Client: Which surface of the target does this nanobody cover?

Consultant: A helix, the edge of a strand and the proline-rich tail of a DUF5615 domain-containing protein from unclassified Bacteroidota. All structures and outcomes here are computed predictions, so real binding may differ.

Client: The target sequence is MPIQLLLDEDVPVPLRHDFDSAFDVETVEYRGWKSAENGDLLRRAEAEYDVFVTLDKNLPSQQNIGTFDIGVVVLCGNDVRLPALRELMPEANEMIRSVERGTLARVFPPNEATP

The starting nanobody, numbered sequentially along its chain, is QVQLVESGGGLVQAGGSLRLSCTASGRTSGIYLMAWFRQAPGKEREFLATVLWLSGGTYYMDSVKGRFTISRDKGKNTVYLQMDSLKPEDTAVYYCTARTVDSGSYEYWGQGTQVTVSS

Co-folded model of the target and the binder:
């Protein structure tokens, strides 16, 4: 079964092209979930998705990811413009395949020595 | 956790080649990426290249693209850096590092191996 991936609303729509074509990708906007708070969003997502992808670096400090049945990948770029986010994507795709439910992983620019 | 041991450094003439190796041991199952950095005297540590552990995908800084090749052997838990067309400005201590699923940062570092390129 392909990995079911949900993209947070802060992930630019054009970035969808950079996710591995083997993933089934949907967005918070497509599901009509844009107004949901993070905890509520994760509760809805865990029933239908394997991995949640977000730019929200504060999510780990606001939520106990271990209480959710979904993997979370945070794109931790300093620059949120599309070209900079694309640099994260090879590593992000590898991480999406590896992250376990109830865990959170962070993806940094490849040249970032310390986060 | 993870222990990283570099080898293969040494003295080489400009225009020459050298192959560095780095072997990972310990709790290596979480490694998803390995990388090479270098540090010349008086300079900041400089990123060079990455290899993704599962796919084998690579990424290079422009300064070494075309001259350096990163690769990995999953069976030996080893990453390599093939360095060709070496220049005196490549003289540095070369460090191996890894990112793991748990942290996503370059948390584990080898002790480094000296590369000296003479003219």
């Amino acid at each position: 079964m392909p990995i079911q991936l949900l993209l947070d609303e802060d992930v630019p729509v054009p970035l969808r092209h950079d996710f591995d074509s083997a993933f089934d990708v949907e967005t918070v906007e497509y599901r009509g979930w844009k107004s949901a708070e993070n905890g509520d969003l994760l509760r809805r997502a865990e029933a239908e998705y394997d991995v949640f992808v977000t730019l929200d670096k504060n999510l780990p400090s606001q939520q106990n990811i271990g209480t959710f049945d979904i993997g979370v990948v945070v794109l931790c770029g300093n620059d949120v413009r599309l070209p900079a986010l694309r640099e994260l994507m090879p590593e992000a795709n590898e991480m999406i395949r590896s992250v376990e439910r109830g865990t959170l992983a962070r993806v940094f620019p490849p040249n970032e020595a310390t986060p | 956790q993870v222990q990283l041991v570099e080898s293969g450094g040494g003295l080489v003439q400009a225009g020459g080649s050298l192959r560095l190796s780095c072997t990972a041991s310990g709790r290596t199952s979480g490694i998803y990426l390995m990388a090479w950095f270098r540090q010349a005297p008086g300079k900041e540590r400089e990123f060079l290249a990455t290899v993704l552990w599962l796919s084998g995908g690579t990424y290079y800084m422009d300064s070494v693209k075309g001259r350096f090749t990163i690769s990995r052997d999953k069976g030996k838990n080893t990453v390599y850096l093939q360095m060709d067309s070496l220049k005196p400005e490549d003289t540095a201590v070369y460090y191996c590092t890894a990112r793991t699923v748990d942290s996503g940062s370059y948390e584990y570092w080898g002790q480094g191996t000296q590369v000296t390129v003479s003219s």

Where does it sit?

Consultant: Its CDR1 and CDR2 meet the target's helix around E91 and E94, CDR3 reaches M95 and the tail from F108 onward, and framework F47 rests against the target's P110 and N111. We compare each variant with the template, meaning the best design so far.

Client: Suppose the starting binder acquires W53→F/L54→V/Y59→T. Which way does binding move?

Consultant: Upward, by the prediction, so this becomes the template. All three CDR2 side chains shrink. F53 only grazes the target's E94, as tryptophan did, and V54 keeps leucine's packing and backbone hydrogen bond with E94. T59 gives up most of tyrosine's contact with the target's P110. These contacts don't explain the gain, and no substitution can be credited alone.

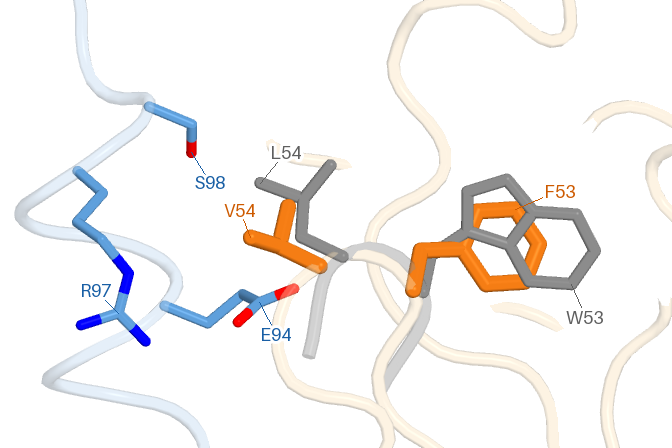
L54→V and W53→F near the target's E94, R97 and S98, with old side chains gray, new ones orange and target residues blue. In every panel, a dashed line is a polar contact in that particular model; the text goes by what most predictions agree on, which may be fewer bonds.

Client: Tell me plainly whether R99→L/Y106→R helps or harms.

Consultant: It harms predicted binding severely. In CDR3, R99 forms a salt bridge with the target's E91, lies against F108 and hydrogen-bonds to the backbone of F108, P109 and E112. The binder's Y106 hydrogen-bonds to the target's P110 backbone and packs against P110 and E112. With both replaced, the nanobody has no reliable placement, and either loss could be responsible.

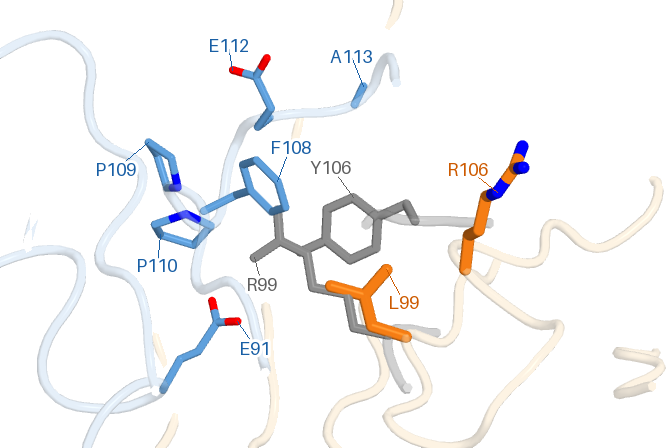
R99→L and Y106→R, overlaid on the template's pose, near the target's E91, F108, P110 and E112.

Client: Is it correct that the R99→H variant outperforms the template?

Consultant: No, it is predicted to underperform by a wide margin, with no dependable pose. This isolates the binder's R99. Histidine is shorter and mostly uncharged, so it probably cannot pair with the target's E91 while also donating hydrogen bonds to the tail's backbone.

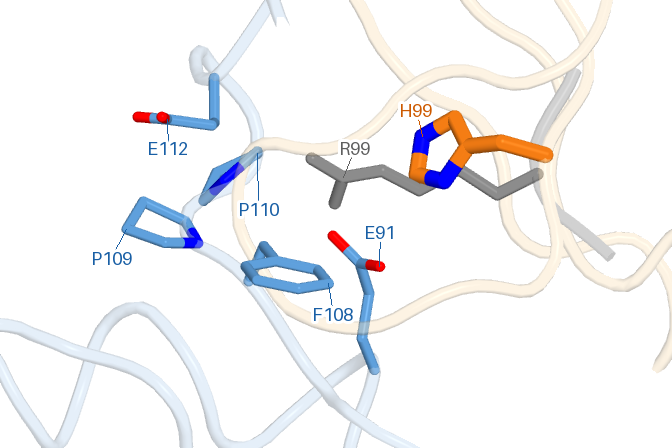
R99→H, overlaid on the template's pose, near the target's E91, F108, P109 and E112.

Client: Rate S105→A as a modification.

Consultant: Beneficial in the model, and it is carried forward. In the template, this CDR3 serine only brushes the target's F108, whereas alanine settles against P115. A methyl group plausibly suits those nonpolar rings better than a hydroxyl. The gain comes even though the binder's Y32 loses its packing with the target's E94.

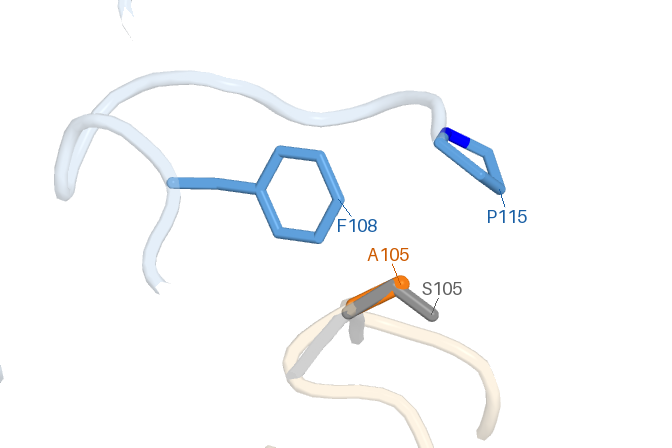
S105→A beside the target's F108 and P115.

Client: If the template takes on V101→L/G104→M, where does binding go?

Consultant: Sharply downward, the prediction says. L101 touches the target's M95, as valine did. M104 spreads across the target's M95, A105, R106 and F108, where glycine only skimmed the last two, and the binder's Y106 gains contact with the target's A113. However, V54 and S55 in CDR2 lose their hydrogen bonds to the target's E94. The bulkier CDR3 may shift the nanobody, though the cause is uncertain.

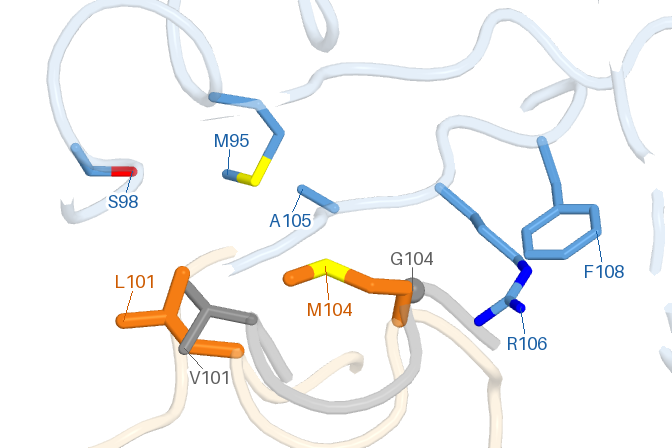
G104→M and V101→L among the target's M95, S98, A105, R106 and F108.

Client: Does R99→D/V101→N/S103→Y help or harm?

Consultant: It does heavy harm to computed binding, and no trustworthy pose emerges. Aspartate puts a negative charge where arginine paired with the target's E91, which could be enough by itself. Asparagine also replaces a nonpolar partner of the target's M95, and tyrosine adds bulk where serine lightly touched the target's R106 and F108.

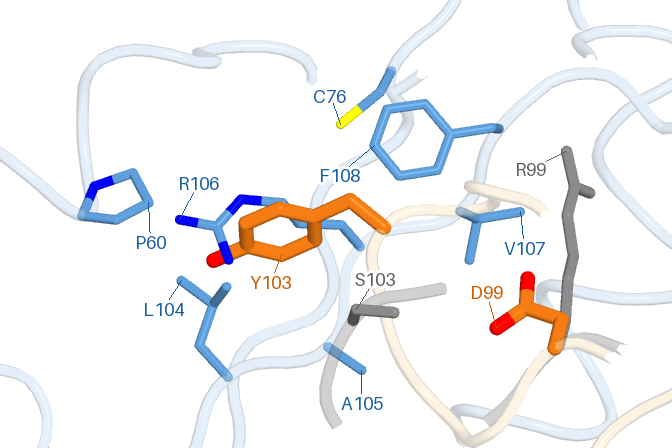
R99→D and S103→Y, overlaid on the template's pose, near the target's L104, R106, V107 and F108.

Client: Would it be correct to say V101→Y/S103→T outperforms the template?

Consultant: Yes, it is predicted to, and it becomes the new template. Y101 keeps valine's contact with the target's M95 and extends along the helix to S98. T103, like serine, stays at the fringe of the target's R106 and F108. Aromatic rings pair well with methionine, so tyrosine is the likelier contributor, though it isn't tested alone. V54's backbone hydrogen bond and one from the binder's S55, both to the target's E94, disappear, which suggests they are dispensable.

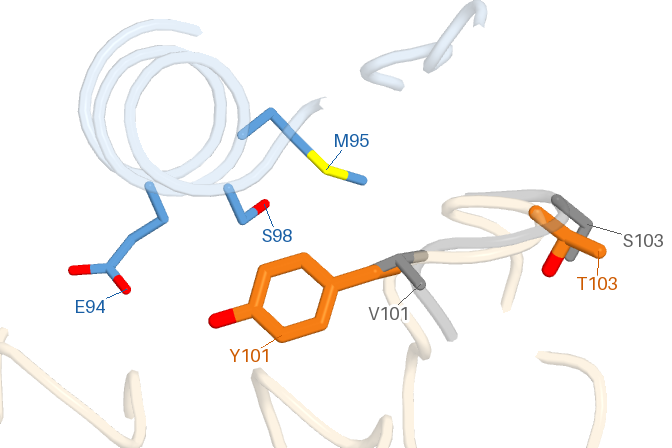
V101→Y and S103→T near the target's E94, M95 and S98.

Client: How do you rate L33→N/T103→E?

Consultant: Very harmful, going by the model, which cannot place the binder with any certainty. L33 in CDR1 lies against the target's E91, and may shield its salt bridge with the binder's R99 from water. Polar asparagine would do that poorly. Glutamate also brings a charge to the interface's edge, and the two effects can't be separated.

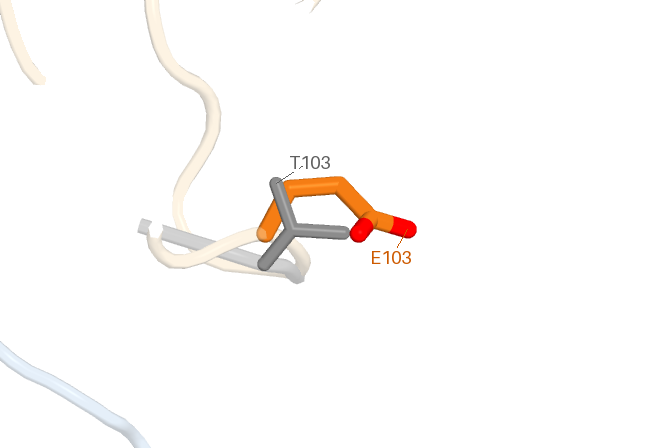
T103→E, overlaid on the template's pose, with no target residue close enough to draw.

Client: Imagine the template with Y101→L/T103→L. Which way does binding move?

Consultant: Well downward, as predicted. L101 still reaches the target's M95 and S98, while L103 grazes F108 and loses threonine's faint contact with the target's R106. The binder's V54 regains its backbone hydrogen bond to E94, and its Y106 stops packing against P110. Such modest shifts don't readily account for so large a drop.

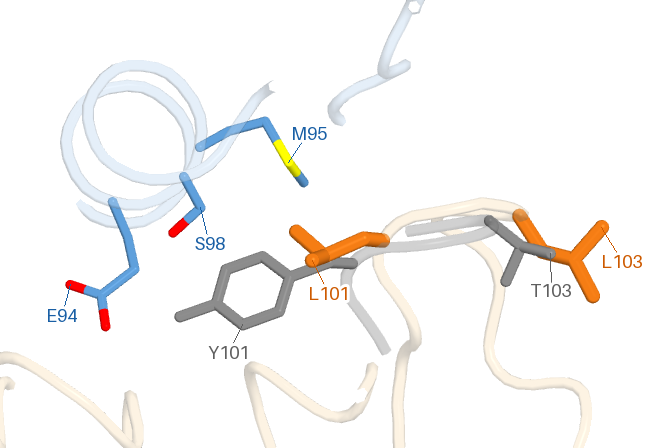
Y101→L and T103→L near the target's E94, M95 and S98.

Client: Plainly, does L33→H/R99→L help or harm?

Consultant: It harms greatly in the prediction, leaving the pose unresolved. Both binder positions normally meet the target's E91. Leucine at 99 can supply neither the salt bridge nor the hydrogen bonds to the tail, which probably masks whatever histidine does at 33.

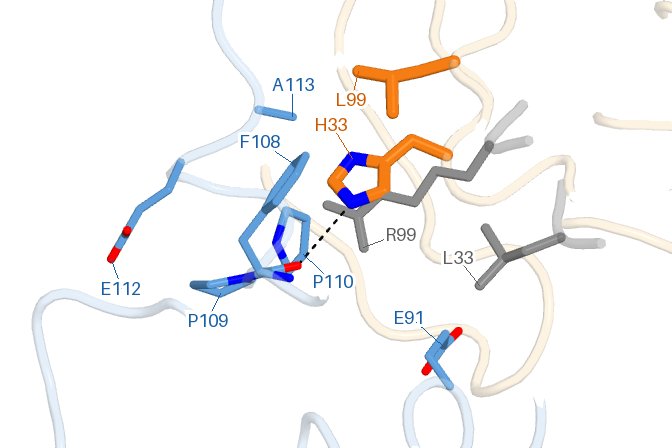
R99→L and L33→H near the target's E91, F108, P109 and E112.

Client: Is it correct that T59→P/R99→S/Y106→F beats the template?

Consultant: No, its expected binding falls far short, without a credible pose. Serine is too short to span the target's E91 and tail as arginine does. Phenylalanine keeps the ring at binder position 106 but lacks tyrosine's hydroxyl, the likely donor to the target's P110 backbone. Proline may also distort CDR2, where threonine hardly met P110.

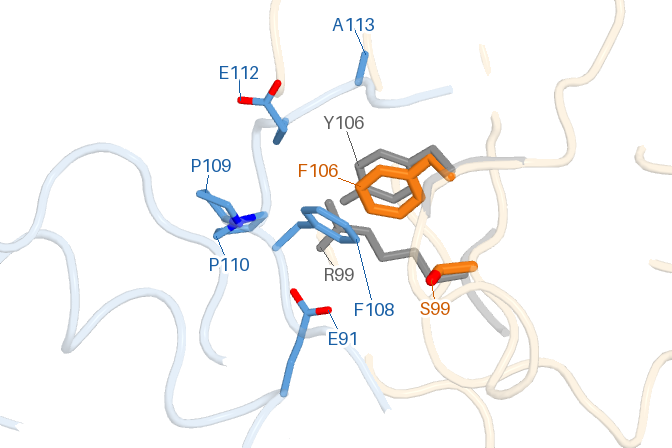
R99→S and Y106→F, overlaid on the template's pose, near the target's E91, F108, P110 and E112.

Client: Rate T50→A/T59→Q/R99→I.

Consultant: Strongly harmful, the model suggests, and it finds no convincing placement. The two CDR2 threonines have only glancing contact with the target's P110. The likelier cause is isoleucine, which offers nothing polar to the target's E91 or the backbone groups that arginine engaged.

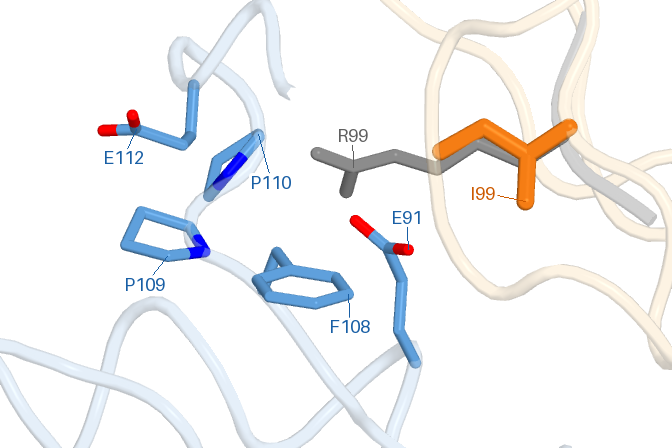
R99→I, overlaid on the template's pose, near the target's E91, F108, P109 and E112.

Client: Were the template to acquire Y101→I/G104→Y/A105→Y, where would binding go?

Consultant: Probably nowhere; the prediction stays about flat, so the template is kept. I101 loses tyrosine's hold on the target's M95 and S98. Meanwhile Y104 covers the target's M95, A105, R106 and F108, and Y105 lies against F108 and P115, where glycine and alanine made only light contact in the template. The new rings may offset the lost one. Evidently bulk at binder position 104 can be tolerated, so size alone doesn't explain the earlier methionine variant.

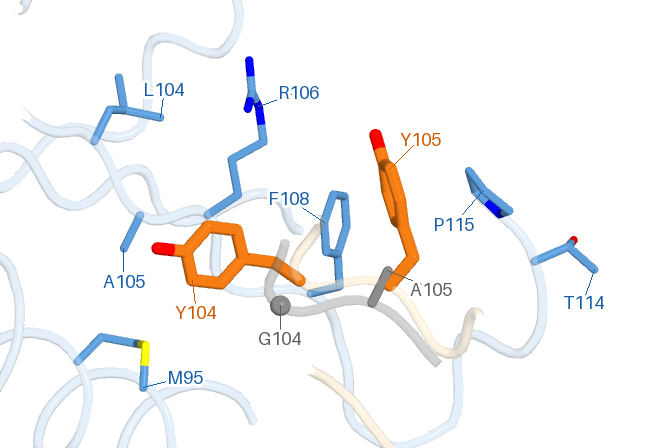
G104→Y and A105→Y among the target's M95, A105, R106, F108 and P115.

Client: Does L33→W/Y101→K help the binder or harm it?

Consultant: It harms modelled binding badly, and the pose becomes uncertain. Tryptophan may crowd the space that leucine fills beside the target's E91, while lysine puts a charge where a ring covered the target's M95 and S98. Either could be to blame.

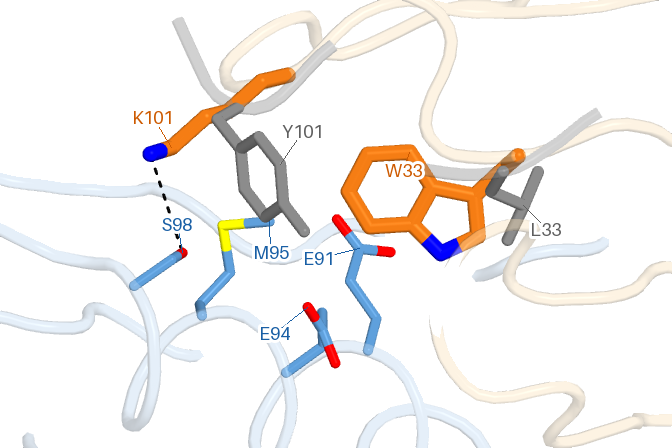
Y101→K and L33→W near the target's E91, E94, M95 and S98.

Client: Is it correct to say that Y106→N improves on the template?

Consultant: No, it is predicted to bind far more poorly, with no settled pose. This isolates the binder's Y106. Asparagine can form hydrogen bonds, but it is probably too short to reach the target's P110 backbone, and it has no ring to lay against P110 and E112.

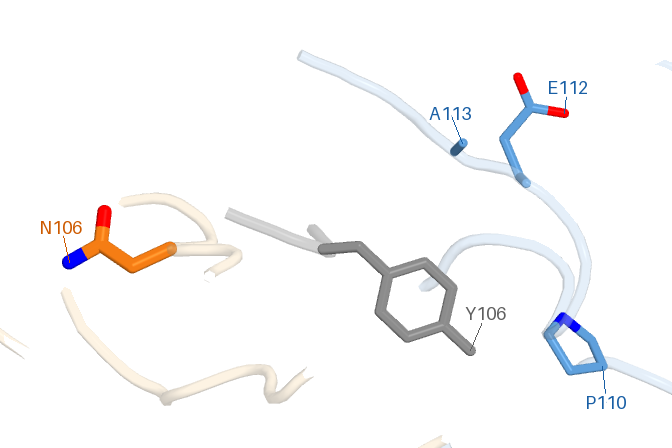
Y106→N, overlaid on the template's pose, near the target's P110, E112 and A113.

Client: What is your rating of T50→D/R99→Y?

Consultant: Very harmful by the prediction, again without a reliable placement. Tyrosine is large and can donate a hydrogen bond, but it lacks the positive charge that pairs with the target's E91. Aspartate adds a negative charge where threonine skimmed the target's P110, though losing arginine may well suffice.

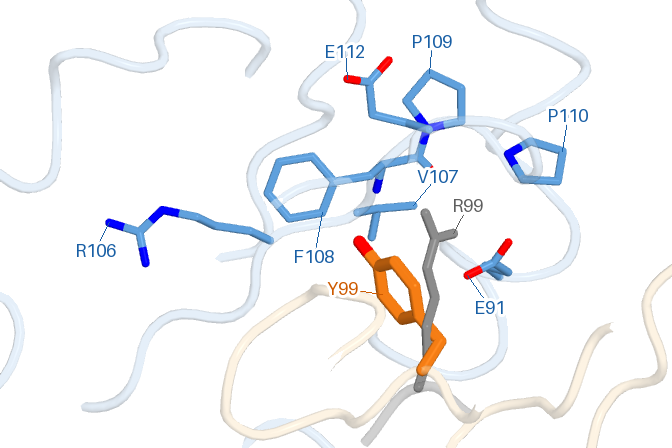
R99→Y, overlaid on the template's pose, near the target's E91, F108, P109 and E112.

Client: Which design comes out best overall?

Consultant: The one carrying W53→F/L54→V/Y59→T/V101→Y/S103→T/S105→A. It is predicted to bind far better than the start, with a confidently modelled interface. Its sequence is QVQLVESGGGLVQAGGSLRLSCTASGRTSGIYLMAWFRQAPGKEREFLATVLFVSGGTTYMDSVKGRFTISRDKGKNTVYLQMDSLKPEDTAVYYCTARTYDTGAYEYWGQGTQVTVSS

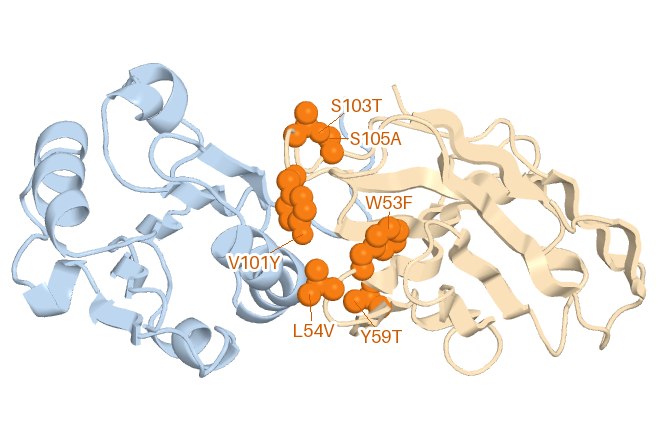
The final complex, with the target pale blue, the binder pale orange and side chains that differ from the start as orange spheres.

Client: So what does this target want from a binder?

Consultant: The predictions favor arginine at binder position 99, linking the target's E91 to the backbone of its tail, and tyrosine at 106, offering both a ring and a hydrogen bond to the target's P110. Replacing either alone is enough to lose the pose.

Around that core, the binder's Y32 and L33 meet the target's E91, F47 covers P110 and N111, and L52 and V54 rest against E94. The best design uses tyrosine at 101 over the target's M95 and S98, alanine rather than serine at 105, and smaller side chains at 53, 54 and 59.

The predictions argue most firmly against changing the binder's R99 or Y106. Replacing L33, or putting leucine, asparagine or lysine at 101, also looks unfavorable, though those substitutions only appear alongside others. Extra contact is no guarantee either: the variants that fill binder position 104 touch more of the target without any predicted gain.